# Designing a minibinder against a DUF721 domain-containing protein

The target was a DUF721 domain-containing protein from Candidatus Doudnabacteria.

Target sequence: MFNSLSKLLGDKFSRKDDLSKQIEIVKVFDVYREEMKNLFPEEEITVVSLKDKTLLIQLNNSVLANELRLREWNIISKINATMSKEVVKKIIYRF

Starting binder: SEREELIELVRDLIKEFKELQKKNPEPFAYFYKTGSAFKAREYFPDDEPYDLFIELYYAIKAGIILLQ

Backbone model:
Amino acid sequence: MFNSLSKLLGDKFSRKDDLSKQIEIVKVFDVYREEMKNLFPEEEITVVSLKDKTLLIQLNNSVLANELRLREWNIISKINATMSKEVVKKIIYRF
Amino acid sequence: SEREELIELVRDLIKEFKELQKKNPEPFAYFYKTGSAFKAREYFPDDEPYDLFIELYYAIKAGIILLQ
Repeated sequence: MFNSLSKLLGDKFSRKDDLSKQIEIVKVFDVYREEMKNLFPEEEITVVSLKDKTLLIQLNNSVLANELRLREWNIISKINATMSKEVVKKIIYRF
Repeated sequence: SEREELIELVRDLIKEFKELQKKNPEPFAYFYKTGSAFKAREYFPDDEPYDLFIELYYAIKAGIILLQ
């Protein structure tokens, strides 16, 4: 199954690059959310944005932020492995 | 316009998504129950329908965001 989406996009849509970028962003958000559900299923974690390979996360407590900083490399590695390329280099935590 | 092009694309993607659901009712039922597109893989018979499911789902999701 080579490129069903490419067939649908074909010549019809002039903003292919914008759509492809948005697809990447929403996939990254879901990968991060799934990992947070696995690690911290009862914590409220908001994924805010992905810009310049920087993922911005909104939190409501500093203990969680410290836990996430300690695991940051492992989380980034899992996202990039799932995406099969480097889409995230760094995570910023905001309260 | 570009917005009208995107609306038409999203409609076509949803149509294809519904056709895929007709062929794969069990994986879609699991997906709707759990909200997890990634965990749904184990309910698809092989990679081809799953890869299409992922492509369509996230293209629809991204298209809707761009229309906001």

All structures and binding effects described here were computed, and none was measured.

## Helices 1 and 4

Round 1 combined K33E, D51N and E55M. Of the three binder residues, only Glu55 had a steady contact, packing against the target's Leu5 and hydrogen-bonding to its backbone. Introducing these mutations sharply decreased predicted affinity. No reliable pose emerged. Methionine cannot replace that hydrogen bond, which made E55M a plausible but unproven cause.

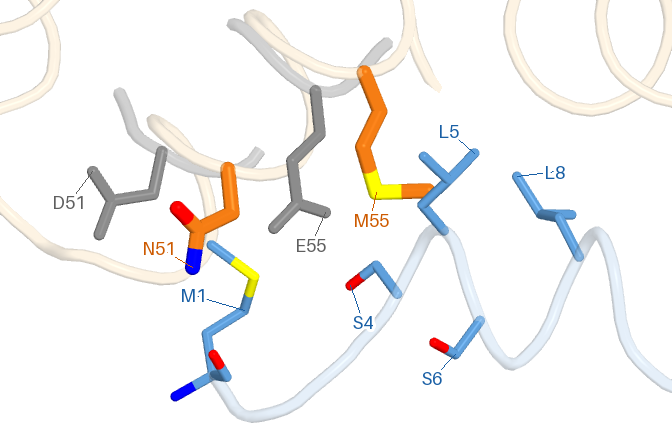
E55M and D51N overlaid on the earlier pose near target Ser4, Leu5 and Ser6, with old side chains in gray, new ones in orange and target residues in blue. Each close-up shows one of several predicted models, with close polar atoms joined by dashes; the discussion ignores those that don't recur across predictions.

Round 2 made E5L, L52I and E55Y. Binder Glu5 had hydrogen-bonded to target Ser14 and Glu55 to the target's Leu5 backbone, while Leu52 had no regular partner. With these swapped in, the design ended up a much weaker binder in the model. Leu5 of the binder met target Lys12, Ile52 met target Phe2, and Tyr55 lay against target Phe2 and Leu5. This packing apparently could not repay the lost hydrogen bonds and the loss of packing elsewhere.

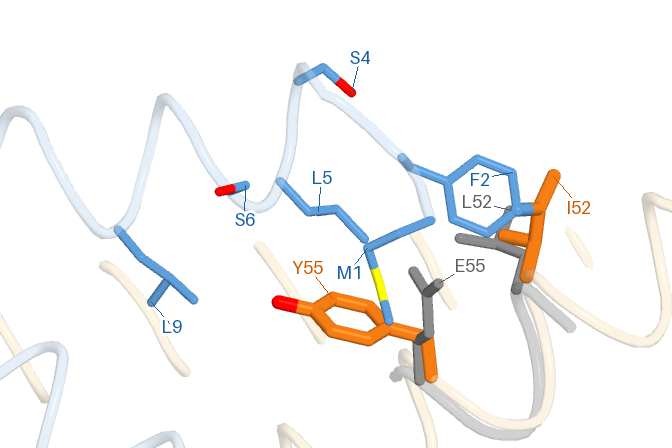
E55Y and L52I beside target Phe2, Ser4 and Leu5.

Round 3 tried E8I and E16D, where binder Glu8 was free of the target and Glu16 only grazed target Leu8. Set against the running best, the variant's predicted binding was indistinguishable. Neither new side chain held a contact, suggesting that both positions were peripheral in this pose.

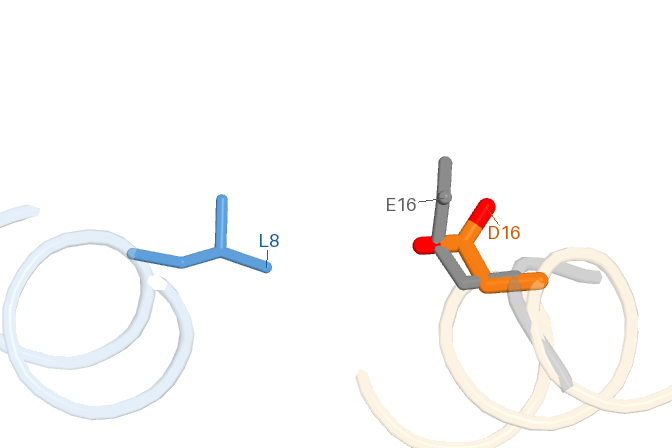
E16D near target Leu8.

Round 4 paired E8D, again off the interface, with L66R, whose leucine had rested on target Leu19 and Gln22. Against the running best, the pair was predicted to leave a far poorer binder. The complex could not be placed with confidence, perhaps because a charged arginine fitted badly against the target's leucine.

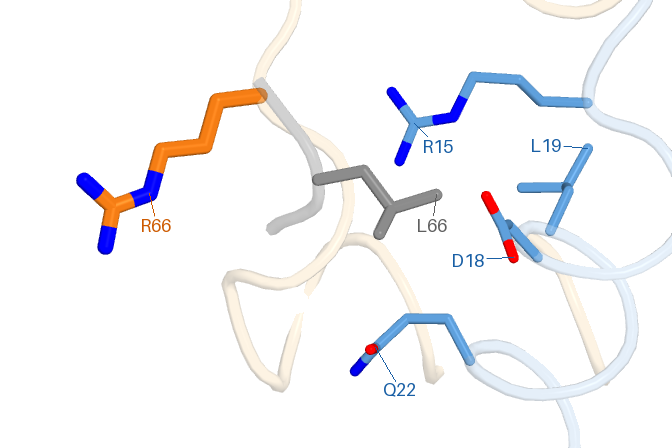
L66R overlaid on the earlier pose near target Asp18, Leu19 and Gln22.

## The loop, helix 3 and neighboring helix 4

Round 5 brought S36K, K39S and P49D. Binder Ser36 had hydrogen-bonded to target Glu34, Lys39 had brushed target Glu34 and Asn38, and Pro49 had no lasting contact. With these in place, the binder was predicted to outperform the starting design, and it became the running best.

Lys36 packed along the target's Glu34 and Lys37 and hydrogen-bonded to its Asn38, while Asp49 stayed clear. Target Glu34 now accepted hydrogen bonds from the Ser39 side chain and from the backbone of binder residues 37 to 39. The first turn of a helix exposes free amide groups, so a small serine probably let the carboxylate settle against the start of helix 3.

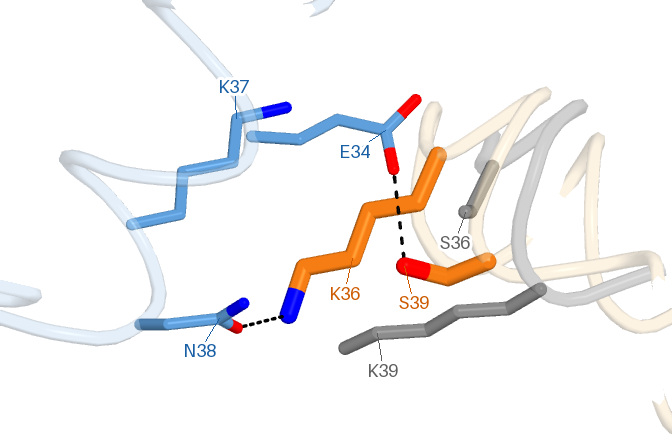
S36K and K39S with target Glu34, Lys37 and Asn38.

Round 6 made F38V and A59M. Binder Phe38 had packed among target Lys27, Asp30, Val31, Glu34 and Thr82, and Ala59 against target Leu5. Introducing the pair greatly decreased computed affinity. Val38 kept only target Glu34, while Met59 reached target Leu5, Leu9 and Ile23. Valine likely underfilled the ring's site, and methionine may have crowded a tight one.

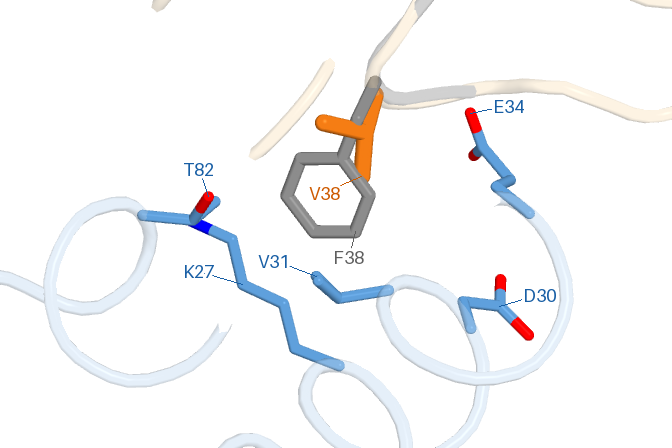
F38V among target Lys27, Asp30, Val31, Glu34 and Thr82.

Round 7 combined K23E and K33E, both away from the target, with K61R. Binder Lys61 had formed a salt bridge with target Asp30, close to the like charge of target Arg33. After the swaps, the design was expected to bind much like the running best. Arg61 kept both relationships and added packing on target Val26, and the glutamates made no contacts. The tolerance of K33E here pointed toward the other two mutations in round 1.

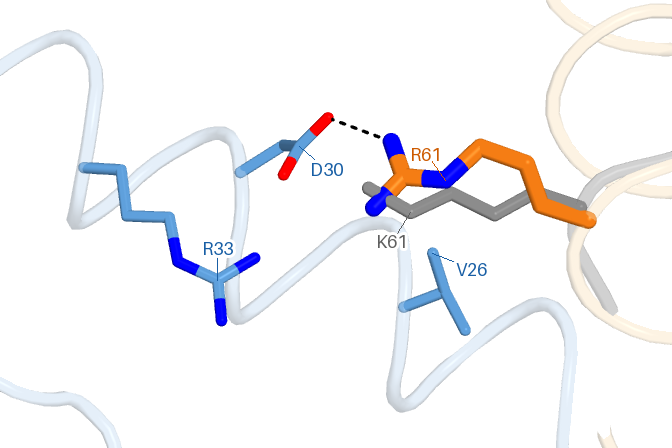
K61R with target Val26, Asp30 and Arg33.

Round 8 tried A37K, E55L and L56I. The binder's Ala37 backbone had bonded to target Glu34, Glu55 had touched target Leu5 and paired with target Lys27, and Leu56 had packed on target Phe2. Compared with the running best, this variant's modelled binding was far inferior. Lys37 formed salt bridges with target Asp30 and Glu34, but neighboring Lys36 lost its contacts. Leu55 lay on target Ser4, Leu5 and Leu8, and Ile56 shifted to target Leu8. Disturbing the loop and removing the carboxylate at position 55 could both have contributed.

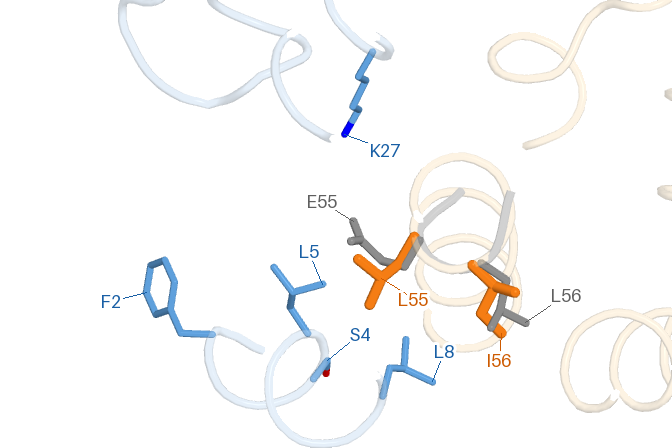
E55L and L56I near target Phe2, Leu5, Leu8 and Lys27.

Round 9 revisited K61R, at the salt bridge to target Asp30, alongside I64L, which had no steady partner. Against the running best, these were predicted to give a poorer binder. Arg61 behaved as in round 7 and Leu64 stayed off the target, so the contacts did not explain the drop.

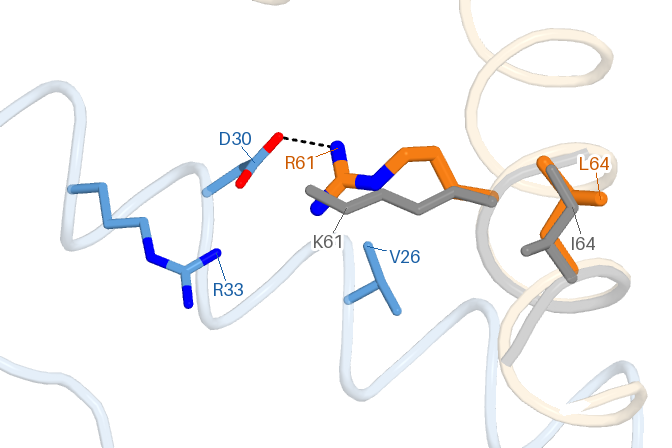
K61R and I64L, with target Val26, Asp30 and Arg33.

Round 10 paired Y32R, outside the interface, with S39K, at the serine bonded to target Glu34. With both in place, the binder underperformed the running best in the prediction. Arg32 found no partner, the restored Lys39 hardly reached the glutamate, and binder Lys36 lost hold of target Lys37 and Asn38. Hydrogen-bond geometry seemed to matter more here than opposite charge.

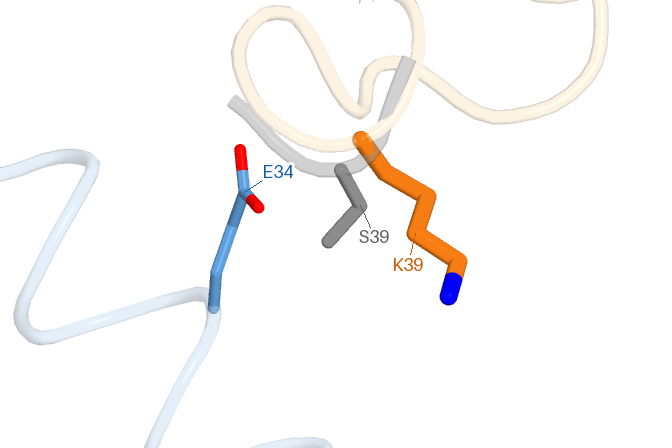
S39K beside target Glu34.

## Helix 1 and the start of helix 3

Round 11 made L6K and S39R. Binder Leu6 had packed on target Phe13, and Ser39 had bonded to target Glu34. Introducing these mutations steeply decreased predicted affinity. No dependable pose was found. A charge against the aromatic ring and the loss of the serine hydroxyl were both plausible causes.

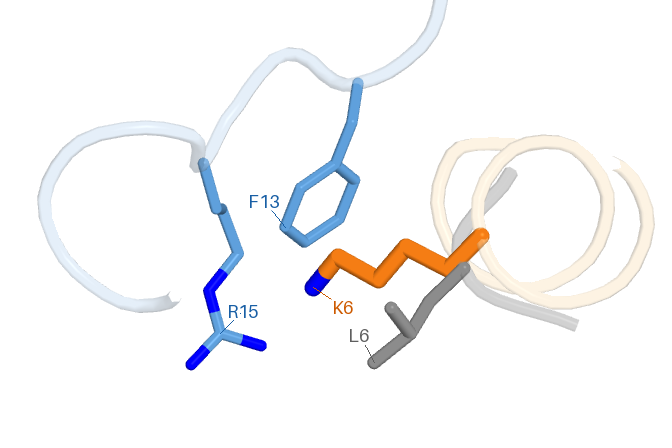
L6K overlaid on the earlier pose near target Phe13 and Arg15.

Round 12 exchanged charges with E19K and K23E, at binder positions without steady contacts. With these swapped in, the design was computed to bind about as well as the running best. Neither new residue engaged the target, which probably explained the indifference.

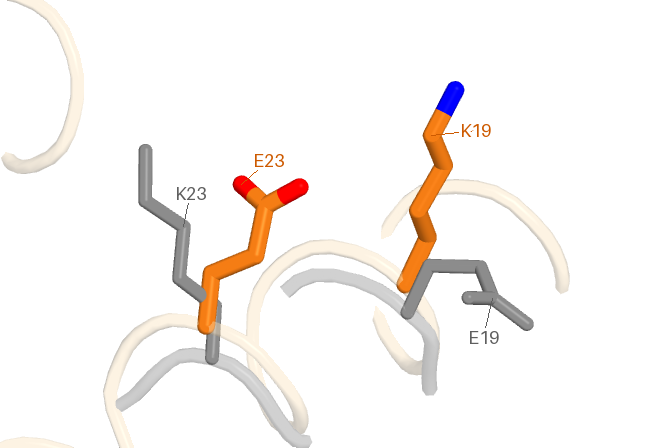
K23E and E19K, with no target residue close enough to be drawn.

Round 13 combined K36A with K61R. Binder Lys36 had contacted target Glu34, Lys37 and Asn38, and Lys61 had paired with target Asp30. Set against the running best, the variant showed inferior predicted binding. Ala36 reached only the glutamate, while Arg61 kept the salt bridge. The shortened loop side chain was the likelier cause, although K61R had also appeared in the weaker variant of round 9.

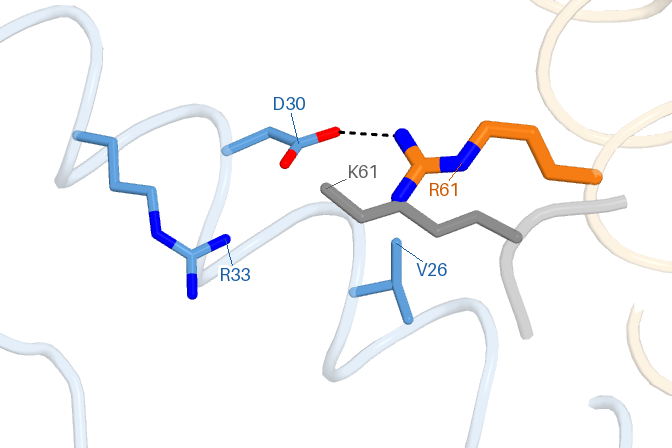
K61R near target Val26, Asp30 and Arg33.

Round 14 tried L6N and L56M, replacing binder leucines that lay on target Phe13 and Phe2, respectively. Against the running best, they were predicted to leave a much poorer binder. The pose was too uncertain to interpret. Together with round 11, this suggested that position 6 needed a nonpolar side chain, though it was never changed alone.

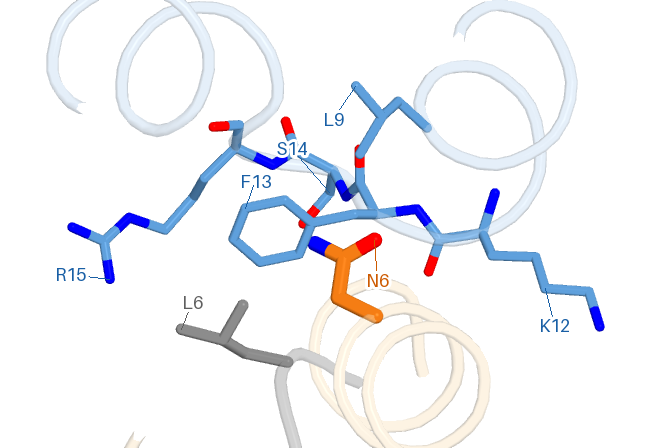
L6N overlaid on the earlier pose near target Leu9, Phe13 and Arg15.

Round 15 made E5Y and F38K. Binder Glu5 had bonded to target Ser14, and Phe38 had filled the site around target Val31. With these in place, the modelled binder fell far short of the running best. Tyr5 merely skimmed target Phe13. Lys38 formed a salt bridge with target Glu34, but the ring's packing and the contacts of binder Lys36 disappeared. An ion pair was apparently a poor substitute for aromatic bulk.

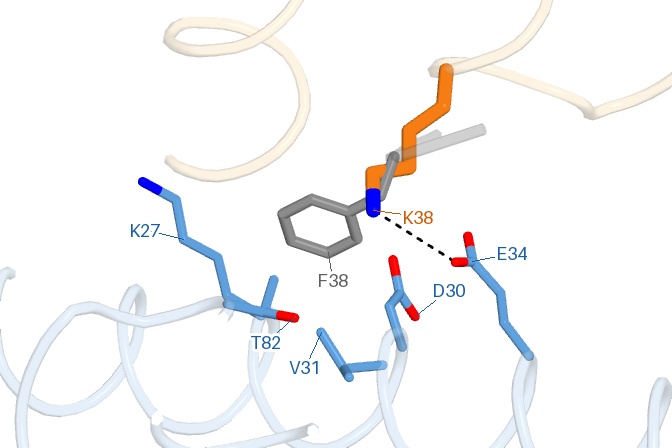
F38K among target Lys27, Asp30, Val31, Glu34 and Thr82.

Round 16 combined Y32F, off the interface, with K36S and S39A, at the binder residues holding target Glu34 and, through Lys36, target Lys37 and Asn38. Introducing the trio decreased predicted affinity. Phe32 made no contact, Ser36 bonded only to the glutamate, and Ala39 scarcely touched it. The binder's Ala37 backbone bond also went, so smallness alone seemed insufficient at position 39.

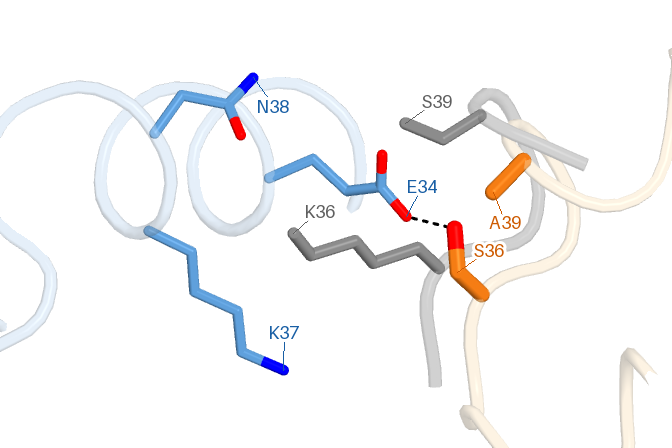
K36S and S39A with target Glu34, Lys37 and Asn38.

## Around the target's Leu5 and Ile23

Round 17 paired E19K with A59G. Binder Glu19 had no steady partner, and Ala59 had packed on target Leu5. With both swapped in, the design ended up a stronger predicted binder and became the running best.

Lys19 hydrogen-bonded to the target's Met1 backbone and packed on its Phe2, while Gly59 only grazed target Leu19 and Ile23. Binder Asp12 and Leu13 gained packing on target Leu8 and Leu5, respectively, although the salt bridges of Asp12 and Glu55 were lost. Removing the methyl group may have let the target's N-terminus settle against helix 1. E19K had made no contact alongside K23E in round 12, so neither mutation could be credited alone.

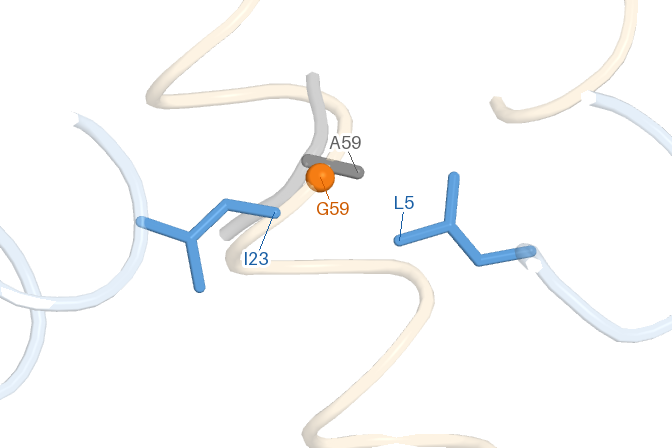
A59G near target Leu5 and Ile23.

Round 18 made I54M and A62Y. Binder Ile54 had lightly touched target Lys27, and Ala62 had sat against target Gln22 and Ile23. Compared with the running best, the variant's computed binding was far inferior. No credible pose remained, probably because a tyrosine could not fit where alanine met the target helix.

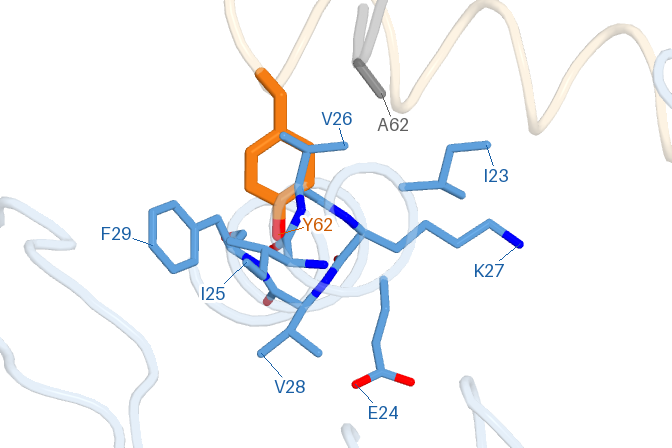
A62Y overlaid on the earlier pose near target Ile23, Val26 and Lys27.

## What the target wants

The best design came from round 17. It carried E19K, S36K, K39S, P49D and A59G, had a confidently modelled interface, and was predicted to bind far better than the start.

Final binder: SEREELIELVRDLIKEFKKLQKKNPEPFAYFYKTGKAFSAREYFPDDEDYDLFIELYYGIKAGIILLQ

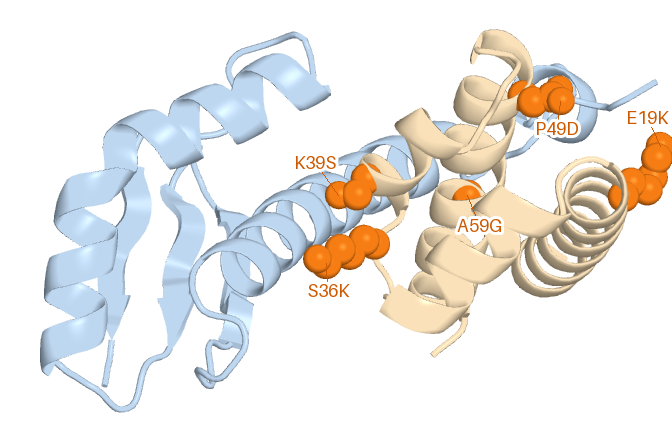
The final complex, with the target in pale blue, the binder in pale orange and side chains that differ from the start as orange spheres.

Mutations always came in groups, so these preferences are inferences. On binder helix 1, the predictions favored nonpolar Leu6, Leu9 and Leu13 against the target's Leu5, Leu8, Leu9 and Phe13, with Glu5 bonding to target Ser14 and Lys19 reaching the target's N-terminus. Around target Glu34, they favored a long Lys36 in the binder's loop, an aromatic Phe38 and a small, hydrogen-bonding Ser39.

On binder helix 4, they favored polar Glu55 at the target's Leu5 backbone, Tyr58 and Lys61 at target Asp30, small residues at 59 and 62, and Leu66 against target Leu19. They disfavored charged or polar groups in place of the packed leucines, bulk where the helices met closely, and trading hydrogen bonds or aromatic packing for extra hydrophobic contacts or salt bridges.